# Helical minibinder variants against serine acetyltransferase

A lone tryptophan stood out at the binding site on bacterial serine acetyltransferase, a mostly helical surface rich in leucine and valine. The binder, a 66-residue miniprotein, met this surface with two helices. All structures and binding outcomes here were predicted by computation, and none came from an assay.

Target sequence: MFENVREDIARGARWHDVPAVRRLFGESGVRAAAVVLSGPLQAVLLYRAQAWLRVHRVPLLPNICHRLTMLAAAVSIGDYANIGPGLLMAHGNVVIDGHVRIGPLCSISPFVTVGLNTGGPDPSLTGPTIGRNVFIGTGAKVLGPITIGDNARIGANAVVMTDIPANCTAVGVPARVLEHDGPLGPAKGPGRQ

Starting binder sequence: SEAMIKYFDDFLDFLEAIAEIDSFLKKLKSGKPSKKEREEGQAKYNEFTAKIFALMASLLAYKAAQ

Backbone model:
């Protein structure tokens, strides 16, 4: 749990870096400011507590943490989500629900839903499996038991209900992989973030 | 505002409680914990629980003041 918290703060601090704060108070000041002032970062950290309490089978307290994420940033992350370290949400208004797996260093824009395809014929609670370093654009819906490959980018307002290969960009309703952007520019090399 | 400052202080206390539990768990040796270790673990759990409820109360007060 604490290692995930450190990585979450490190990424959140970079996103909320204010030059004046850095100049006056250094890196520790930037991190403290991000934790205190960023509702979305607070929601990620509350989710880490929610997940820890759930693993330890603590009654009631995970539900309270879940309510706190909604109050802090309009974020709802279900108990069955498993999210790797360094989750970045620049804003709130995100829903993650069902048996969802998200790899490390993902960035999720506001008004995104990662969840179940409940309108389908399959009643499965299996949600998306998302790789590392995936970017999900504002308003996108990533639904059902699909795989999103490492370093993929999901365009704004895309509706993704099929697998997306690694290093690809997908856009549209229904989402499709962009032909000329097959290998992603920033994600083409090894170690790209 | 006083509500905002209280909420921010409670959030930092909550993070400290996480760090204290993590440190306590890392200090535990493999095998069955002693009576003292179980009592210390219970005390840290109770403190963490109190900080979560305090955080909920201060967040609600902060939102109500906006």
């Amino acid at each position: 749990m604490f290692e995930n918290v450190r990585e979450d703060i490190a990424r959140g601090a970079r996103w909320h870096d204010v030059p004046a704060v850095r100049r006056l108070f250094g890196e520790s000041g930037v991190r403290a400011a991000a934790v205190v002032l960023s509702g979305p970062l607070q929601a990620v950290l509350l989710y880490r507590a929610q997940a820890w309490l759930r693993v330890h089978r603590v009654p009631l307290l995970p539900n309270i943490c879940h309510r706190l994420t909604m109050l802090a940033a309009a974020v709802s992350i279900g108990d069955y989500a498993n999210i790797g370290p360094g989750l970045l949400m620049a804003h709130g208004n995100v829903v993650i629900d069902g048996h969802v797996r998200i790899g490390p260093l993902c960035s999720i824009s506001p008004f995104v839903t990662v969840g179940l395809n409940t309108g389908g014929p399959d009643p499965s609670l299996t949600g998306p499996t998302i790789g590392r370093n995936v970017f999900i654009g504002t308003g996108a819906k990533v639904l059902g038991p699909i795989t999103i490959g490492d370093n993929a980018r999901i365009g704004a307002n895309a509706v993704v209900m099929t697998d997306i290969p690694a290093n690809c960009t997908a856009v549209g309703v229904p989402a499709r992989v962009l032909e000329h952007d097959g290998p992603l520019g920033p994600a083409k090399g090894p170690g790209r973030q | 505002s006083e509500a905002m400052i209280k909420y921010f202080d409670d959030f930092l206390d909550f993070l400290e409680a996480i760090a204290e539990i993590d440190s306590f768990l890392k200090k535990l040796k493999s095998g069955k914990p002693s009576k003292k270790e179980r009592e210390e673990g219970q005390a840290k759990y109770n403190e963490f629980t109190a900080k979560i409820f305090a955080l909920m109360a201060s967040l609600l007060a902060y939102k109500a003041a906006q």

In each round, mutations were made in the best binder so far, called the reference, and the variant was compared with it.

## Round 1: F11Y and Y45V

The variant carrying F11Y and Y45V was predicted to bind worse than the starting design. Binder F11, on helix 1, had rested against target V35, Q42, L45 and L46, while binder Y45, on helix 2, had covered target V58 and L61. The variant could not be placed reliably, and the cost of adding a hydroxyl could not be separated from that of removing a ring.

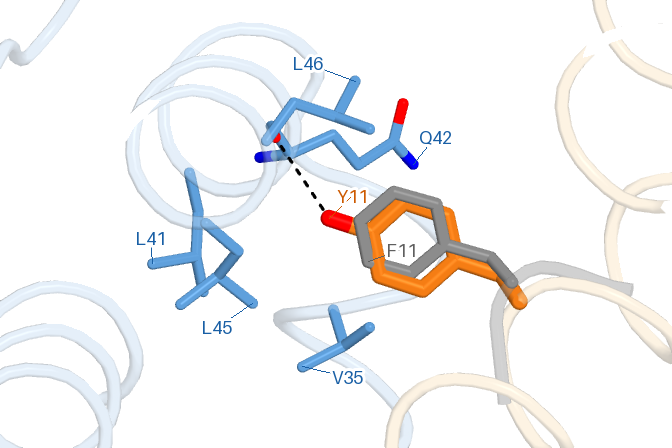
F11Y beside target V35, Q42, L45 and L46, with the old side chain in gray, the new one in orange and target residues in blue. Only one of the repeated predictions is pictured each time, with dashes for its possible hydrogen bonds; the description keeps to bonds found in a majority of the models.

## Round 2: F8W

F8W was predicted to be deleterious. The original phenylalanine, on helix 1, had touched target V36. The larger indole may have been too bulky there, although the variant's pose was too uncertain to show a clash.

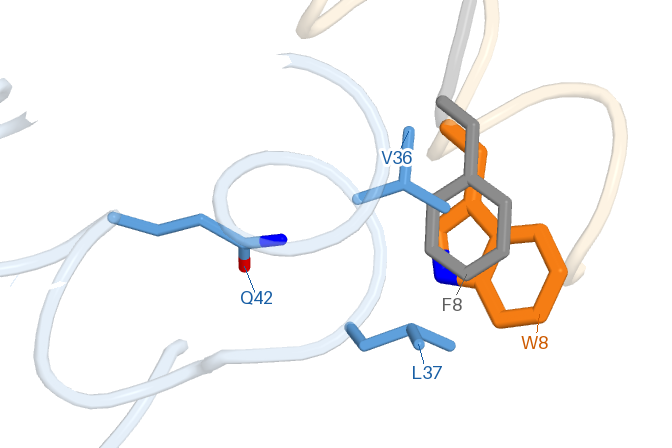
F8W with target V36, L37 and Q42.

## Round 3: F11Q

F11Q scored below the reference, and no dependable binding mode emerged. A flexible polar amide was probably a poor substitute for a ring lying against the nonpolar side chains of target V35, L45 and L46.

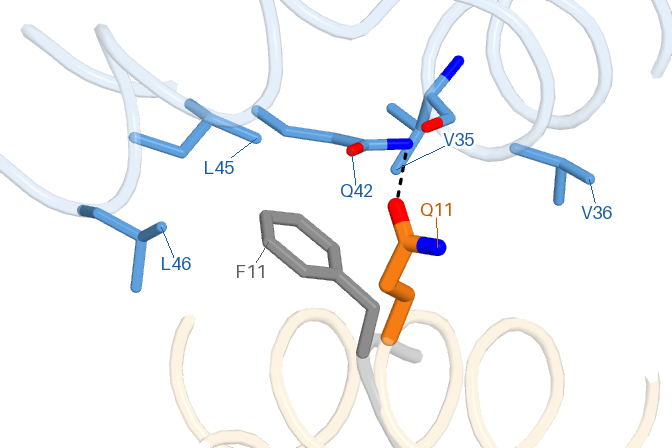
F11Q near target V35, Q42, L45 and L46.

## Round 4: I21L

With I21L, the binder was predicted to bind better, and this variant became the reference. Both side chains lay against target W52 from helix 1, so the differences appeared elsewhere. Binder I18 gained contact with target A49 and W52, and binder D22 formed a hydrogen bond to that tryptophan, while binder T49 lost target L61. Leucine branches farther from the backbone and suits helices better than isoleucine, which may have let its neighbours settle around the indole.

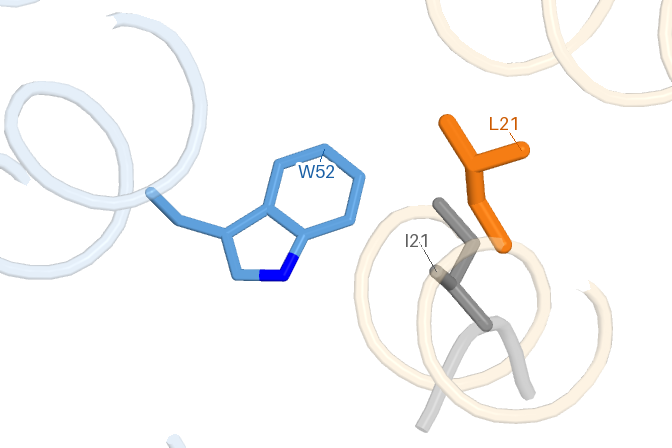
I21L next to target W52.

## Round 5: D22E and K63Y

Together, D22E and K63Y scored far below the new reference. Binder D22, on helix 1, had both touched target W52 and hydrogen-bonded to it, and binder K63, on helix 2, had hydrogen-bonded to the backbone of target L71. A longer acid or a ring in place of the amine could have disrupted these bonds, but no trustworthy pose was available to check.

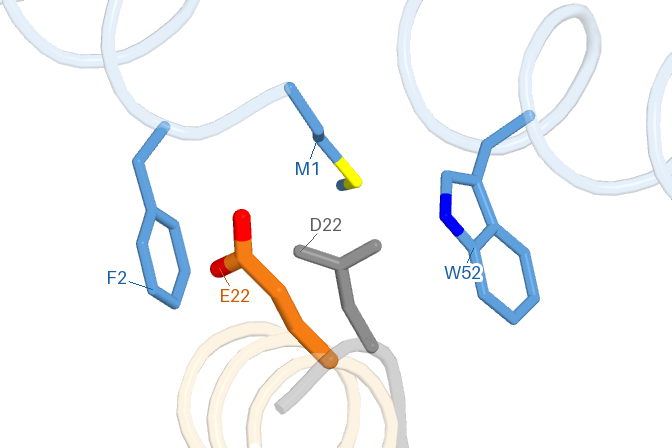
D22E, overlaid on the reference pose, with target M1, F2 and W52.

## Round 6: D22L

D22L was predicted to be strongly deleterious, leaving the binder's placement unresolved. Leucine cannot accept a hydrogen bond through its side chain, as aspartate presumably did from the indole NH of target W52. Extra nonpolar surface apparently did not compensate.

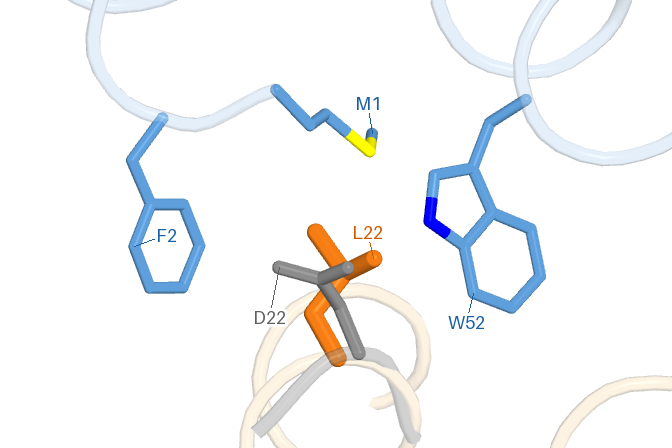
D22L, superimposed on the reference pose, near target M1, F2 and W52.

## Round 7: F11I, L60M and K63D

The combination of F11I, L60M and K63D was predicted to bind far worse, with no well-defined complex. It removed the binder ring next to target L45 and L46 and altered the helix 2 residues that had met target L71. Unlike lysine, aspartate cannot donate a side-chain hydrogen bond to a backbone carbonyl, but any of the mutations could have contributed.

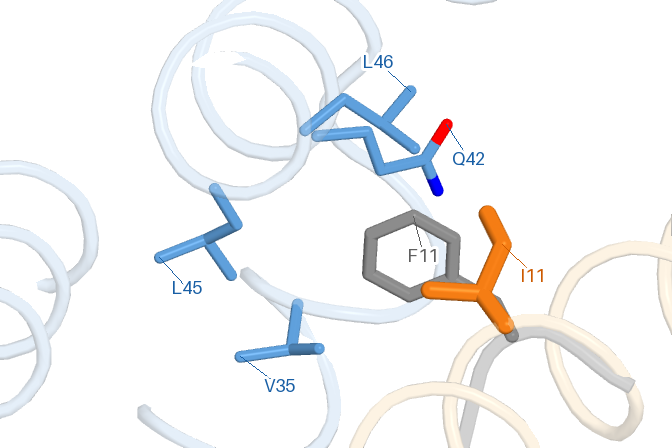
F11I, laid onto the reference pose, with target V35, Q42, L45 and L46.

## Round 8: Y7Q

Y7Q alone scored far below the reference. This helix 1 tyrosine had leaned on target Q42 and formed a hydrogen bond with it. Glutamine can also hydrogen-bond, yet the variant had no reliable pose, suggesting that the ring's reach or packing surface mattered.

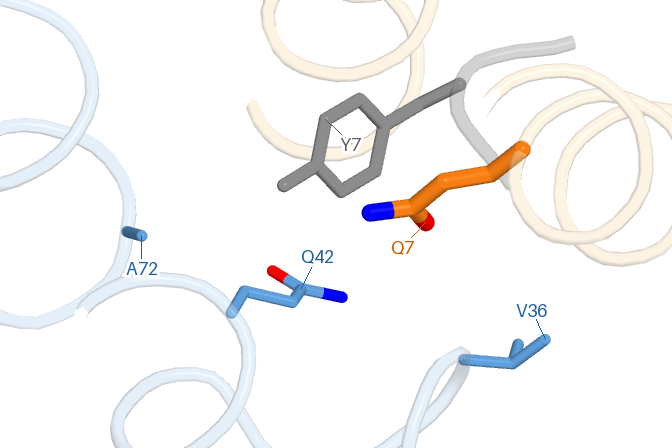
Y7Q with target V36, Q42 and A72.

## Round 9: Y7G and D22L

Pairing Y7G with D22L was predicted to be highly deleterious. The binder lost the side chains that had hydrogen-bonded to target Q42 and W52, and its position became uncertain. Since D22L had already carried a large penalty alone, the round said little about glycine.

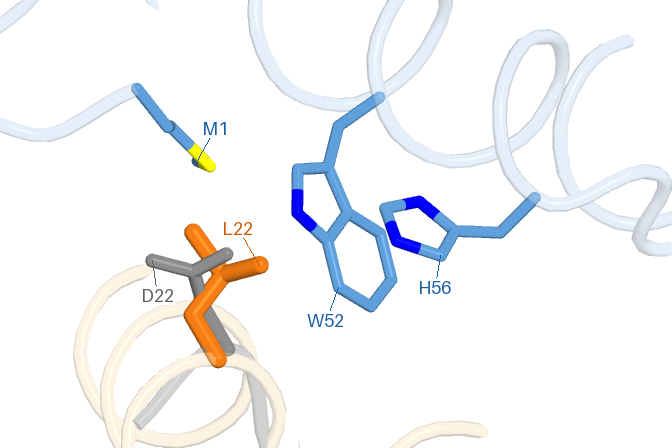
D22L, overlaid on the reference pose, beside target M1, W52 and H56.

## Round 10: E16R, L21I and Y45L

With E16R, L21I and Y45L, the design was predicted to bind much worse. Binder E16, on helix 1, had made no lasting target contact. L21I undid the round 4 change beside target W52, and Y45L removed the ring over target V58 and L61. These were the likelier causes, although no dependable structure confirmed it.

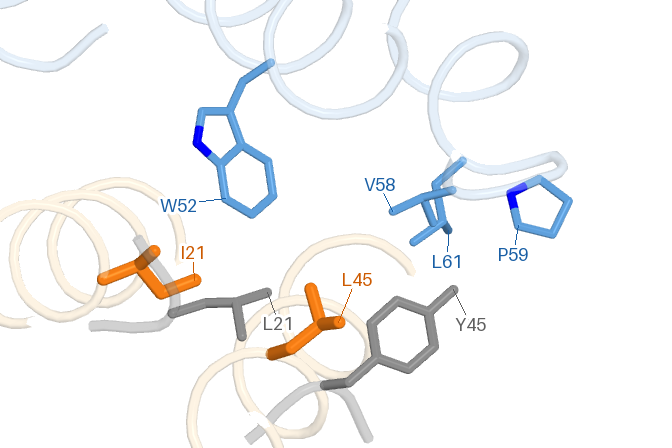
Y45L and L21I with target W52, V58 and L61.

## Round 11: D22N

D22N scored far below the reference and yielded no convincing pose. Asparagine is close to aspartate in size but uncharged, and is generally a weaker hydrogen-bond acceptor. Taken with D22L and, more tentatively, D22E, this suggested that a short carboxylate best suited the position beside target W52.

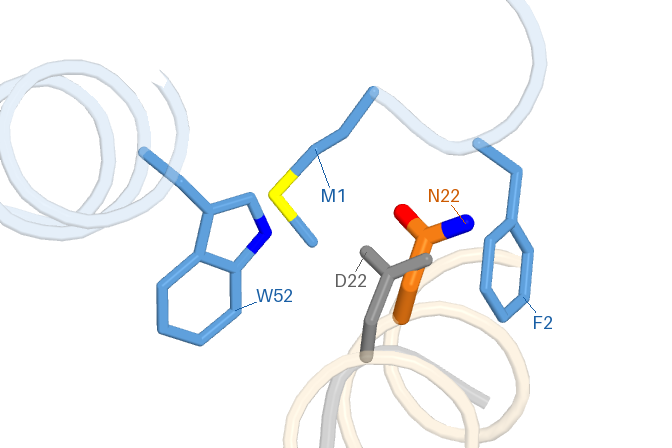
D22N near target M1, F2 and W52.

## Round 12: F11Y, A19I and I52V

F11Y, A19I and I52V were jointly predicted to be strongly deleterious. Besides adding a hydroxyl at binder position 11, they put more bulk on helix 1 facing target F2 and shortened a helix 2 side chain that had touched target I64. The modelled complex was too uncertain to show which mattered.

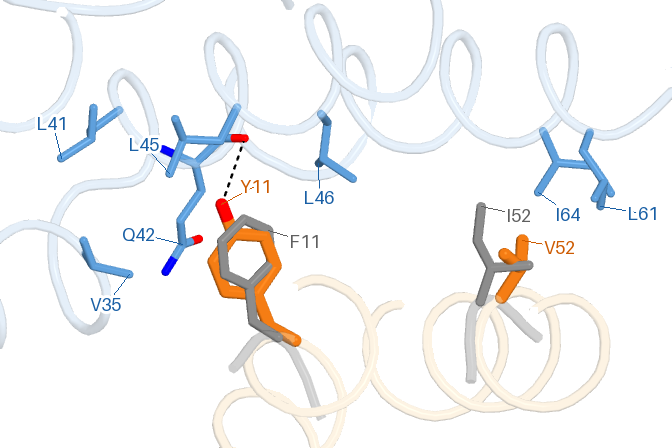
F11Y and I52V with target V35, Q42, L45, L46, L61 and I64.

## Round 13: L15F and I18L

The variant with L15F and I18L was predicted to bind better, and both helix 1 mutations joined I21L in the reference. Where binder L15 had touched target L45, the phenylalanine also reached target L46 and A49. Binder L18 kept the existing contacts with target M1, A49 and W52. Elsewhere, binder F8 lost target L37 and binder L12 lost target V36. The ring's wider coverage or leucine's helical preference may have outweighed those losses, but neither mutation was tested alone.

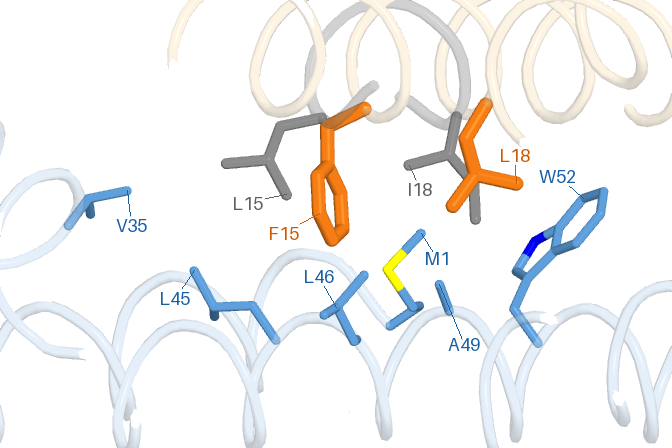
L15F and I18L with target M1, L45, L46, A49 and W52.

## Round 14: F8I, F15Y and I52L

The set of F8I, F15Y and I52L scored far above the reference and was carried forward. Binder Y15 kept target L45, exchanged target L46 and A49 for F2 and V5, and formed a hydrogen bond to the backbone of target L45. On helix 2, binder L52 reached target L61 and C65 in addition to I64. The smaller binder I8 retained target V36 but not V35, and binder M56 lost target I64.

A hydroxyl with a backbone partner and broader packing by helix 2 both offered plausible explanations, though the gain could be assigned only to the whole set.

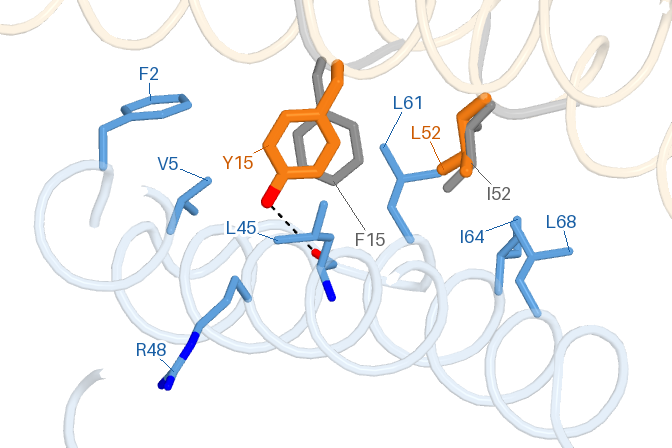
F15Y and I52L with target F2, V5, L45, L61 and I64.

## Round 15: F11Y, L21I and F48Y

After F11Y, L21I and F48Y, the binder was predicted to bind far worse and could not be positioned with confidence. Isoleucine returned beside target W52, and hydroxyls were added to binder F11, facing target Q42, L45 and L46, and to binder F48 on helix 2, facing target L53 and L61. Those hydroxyls may have lacked partners, but the reversal at position 21 confounded that reading.

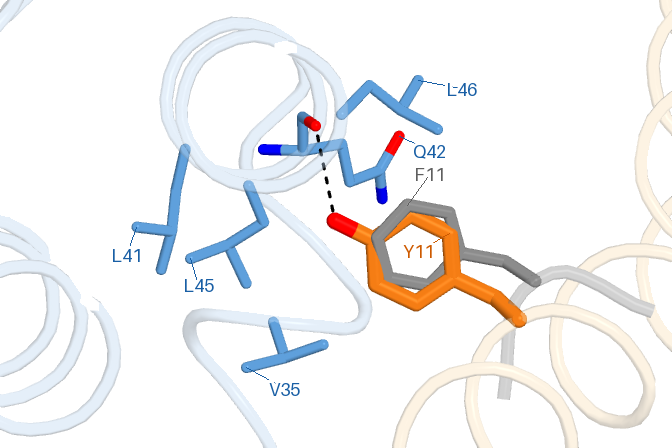
F11Y near target V35, Q42, L45 and L46.

## Round 16: A19S

A19S was predicted to be roughly neutral, and the reference kept alanine. Either residue touched target F2 from helix 1, suggesting that a small hydroxyl fitted there without adding much.

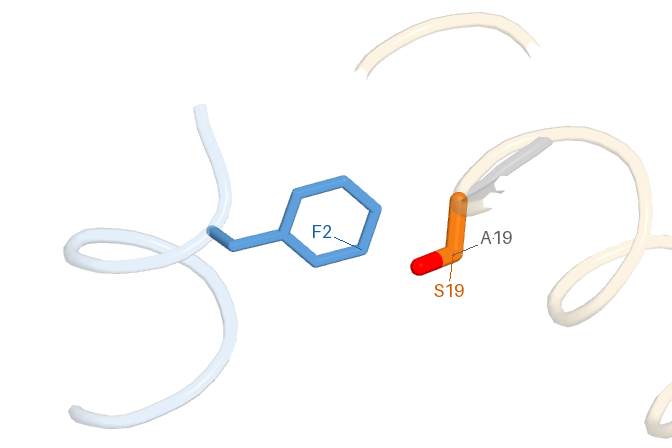
A19S beside target F2.

## The final design

The best design was the round 14 variant, predicted to bind far better than the start and modelled with a confident interface. Its net mutations were F8I, L15Y, I18L, I21L and I52L.

Final binder sequence: SEAMIKYIDDFLDFYEALAELDSFLKKLKSGKPSKKEREEGQAKYNEFTAKLFALMASLLAYKAAQ

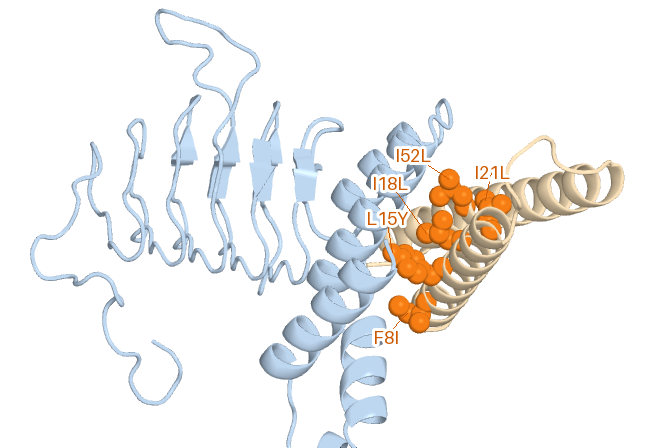
The final complex, with the target in pale blue, the binder in pale orange and side chains that differ from the start as orange spheres.

## What this target wants from a binder

The predictions favored broad nonpolar packing with well-placed hydrogen bonds. Around target W52, they preferred leucine at binder position 21 and aspartate at 22, accompanied by leucines at 18 and 25. Earlier on helix 1, they favored binder Y7 against target Q42 and binder F11 against target L45 and L46. Binder Y15, bonded to the target backbone, belonged to the best combination, as did I8 and L52.

In the favored design, helix 2 laid the rings of binder Y45, F48 and F53 and the nonpolar chains of L52, L55, M56, L59 and L60 along the target surface from L53 to A72. Binder K63 supplied a hydrogen bond to the backbone of target L71.

The clearest changes to avoid were glutamine at binder position 7 or 11, tryptophan at 8, isoleucine at 21, and leucine or asparagine at 22. The predictions also disfavored tyrosine or isoleucine at 11, glutamate at 22, smaller residues at 45 and replacement of K63, but those were tested only alongside other mutations.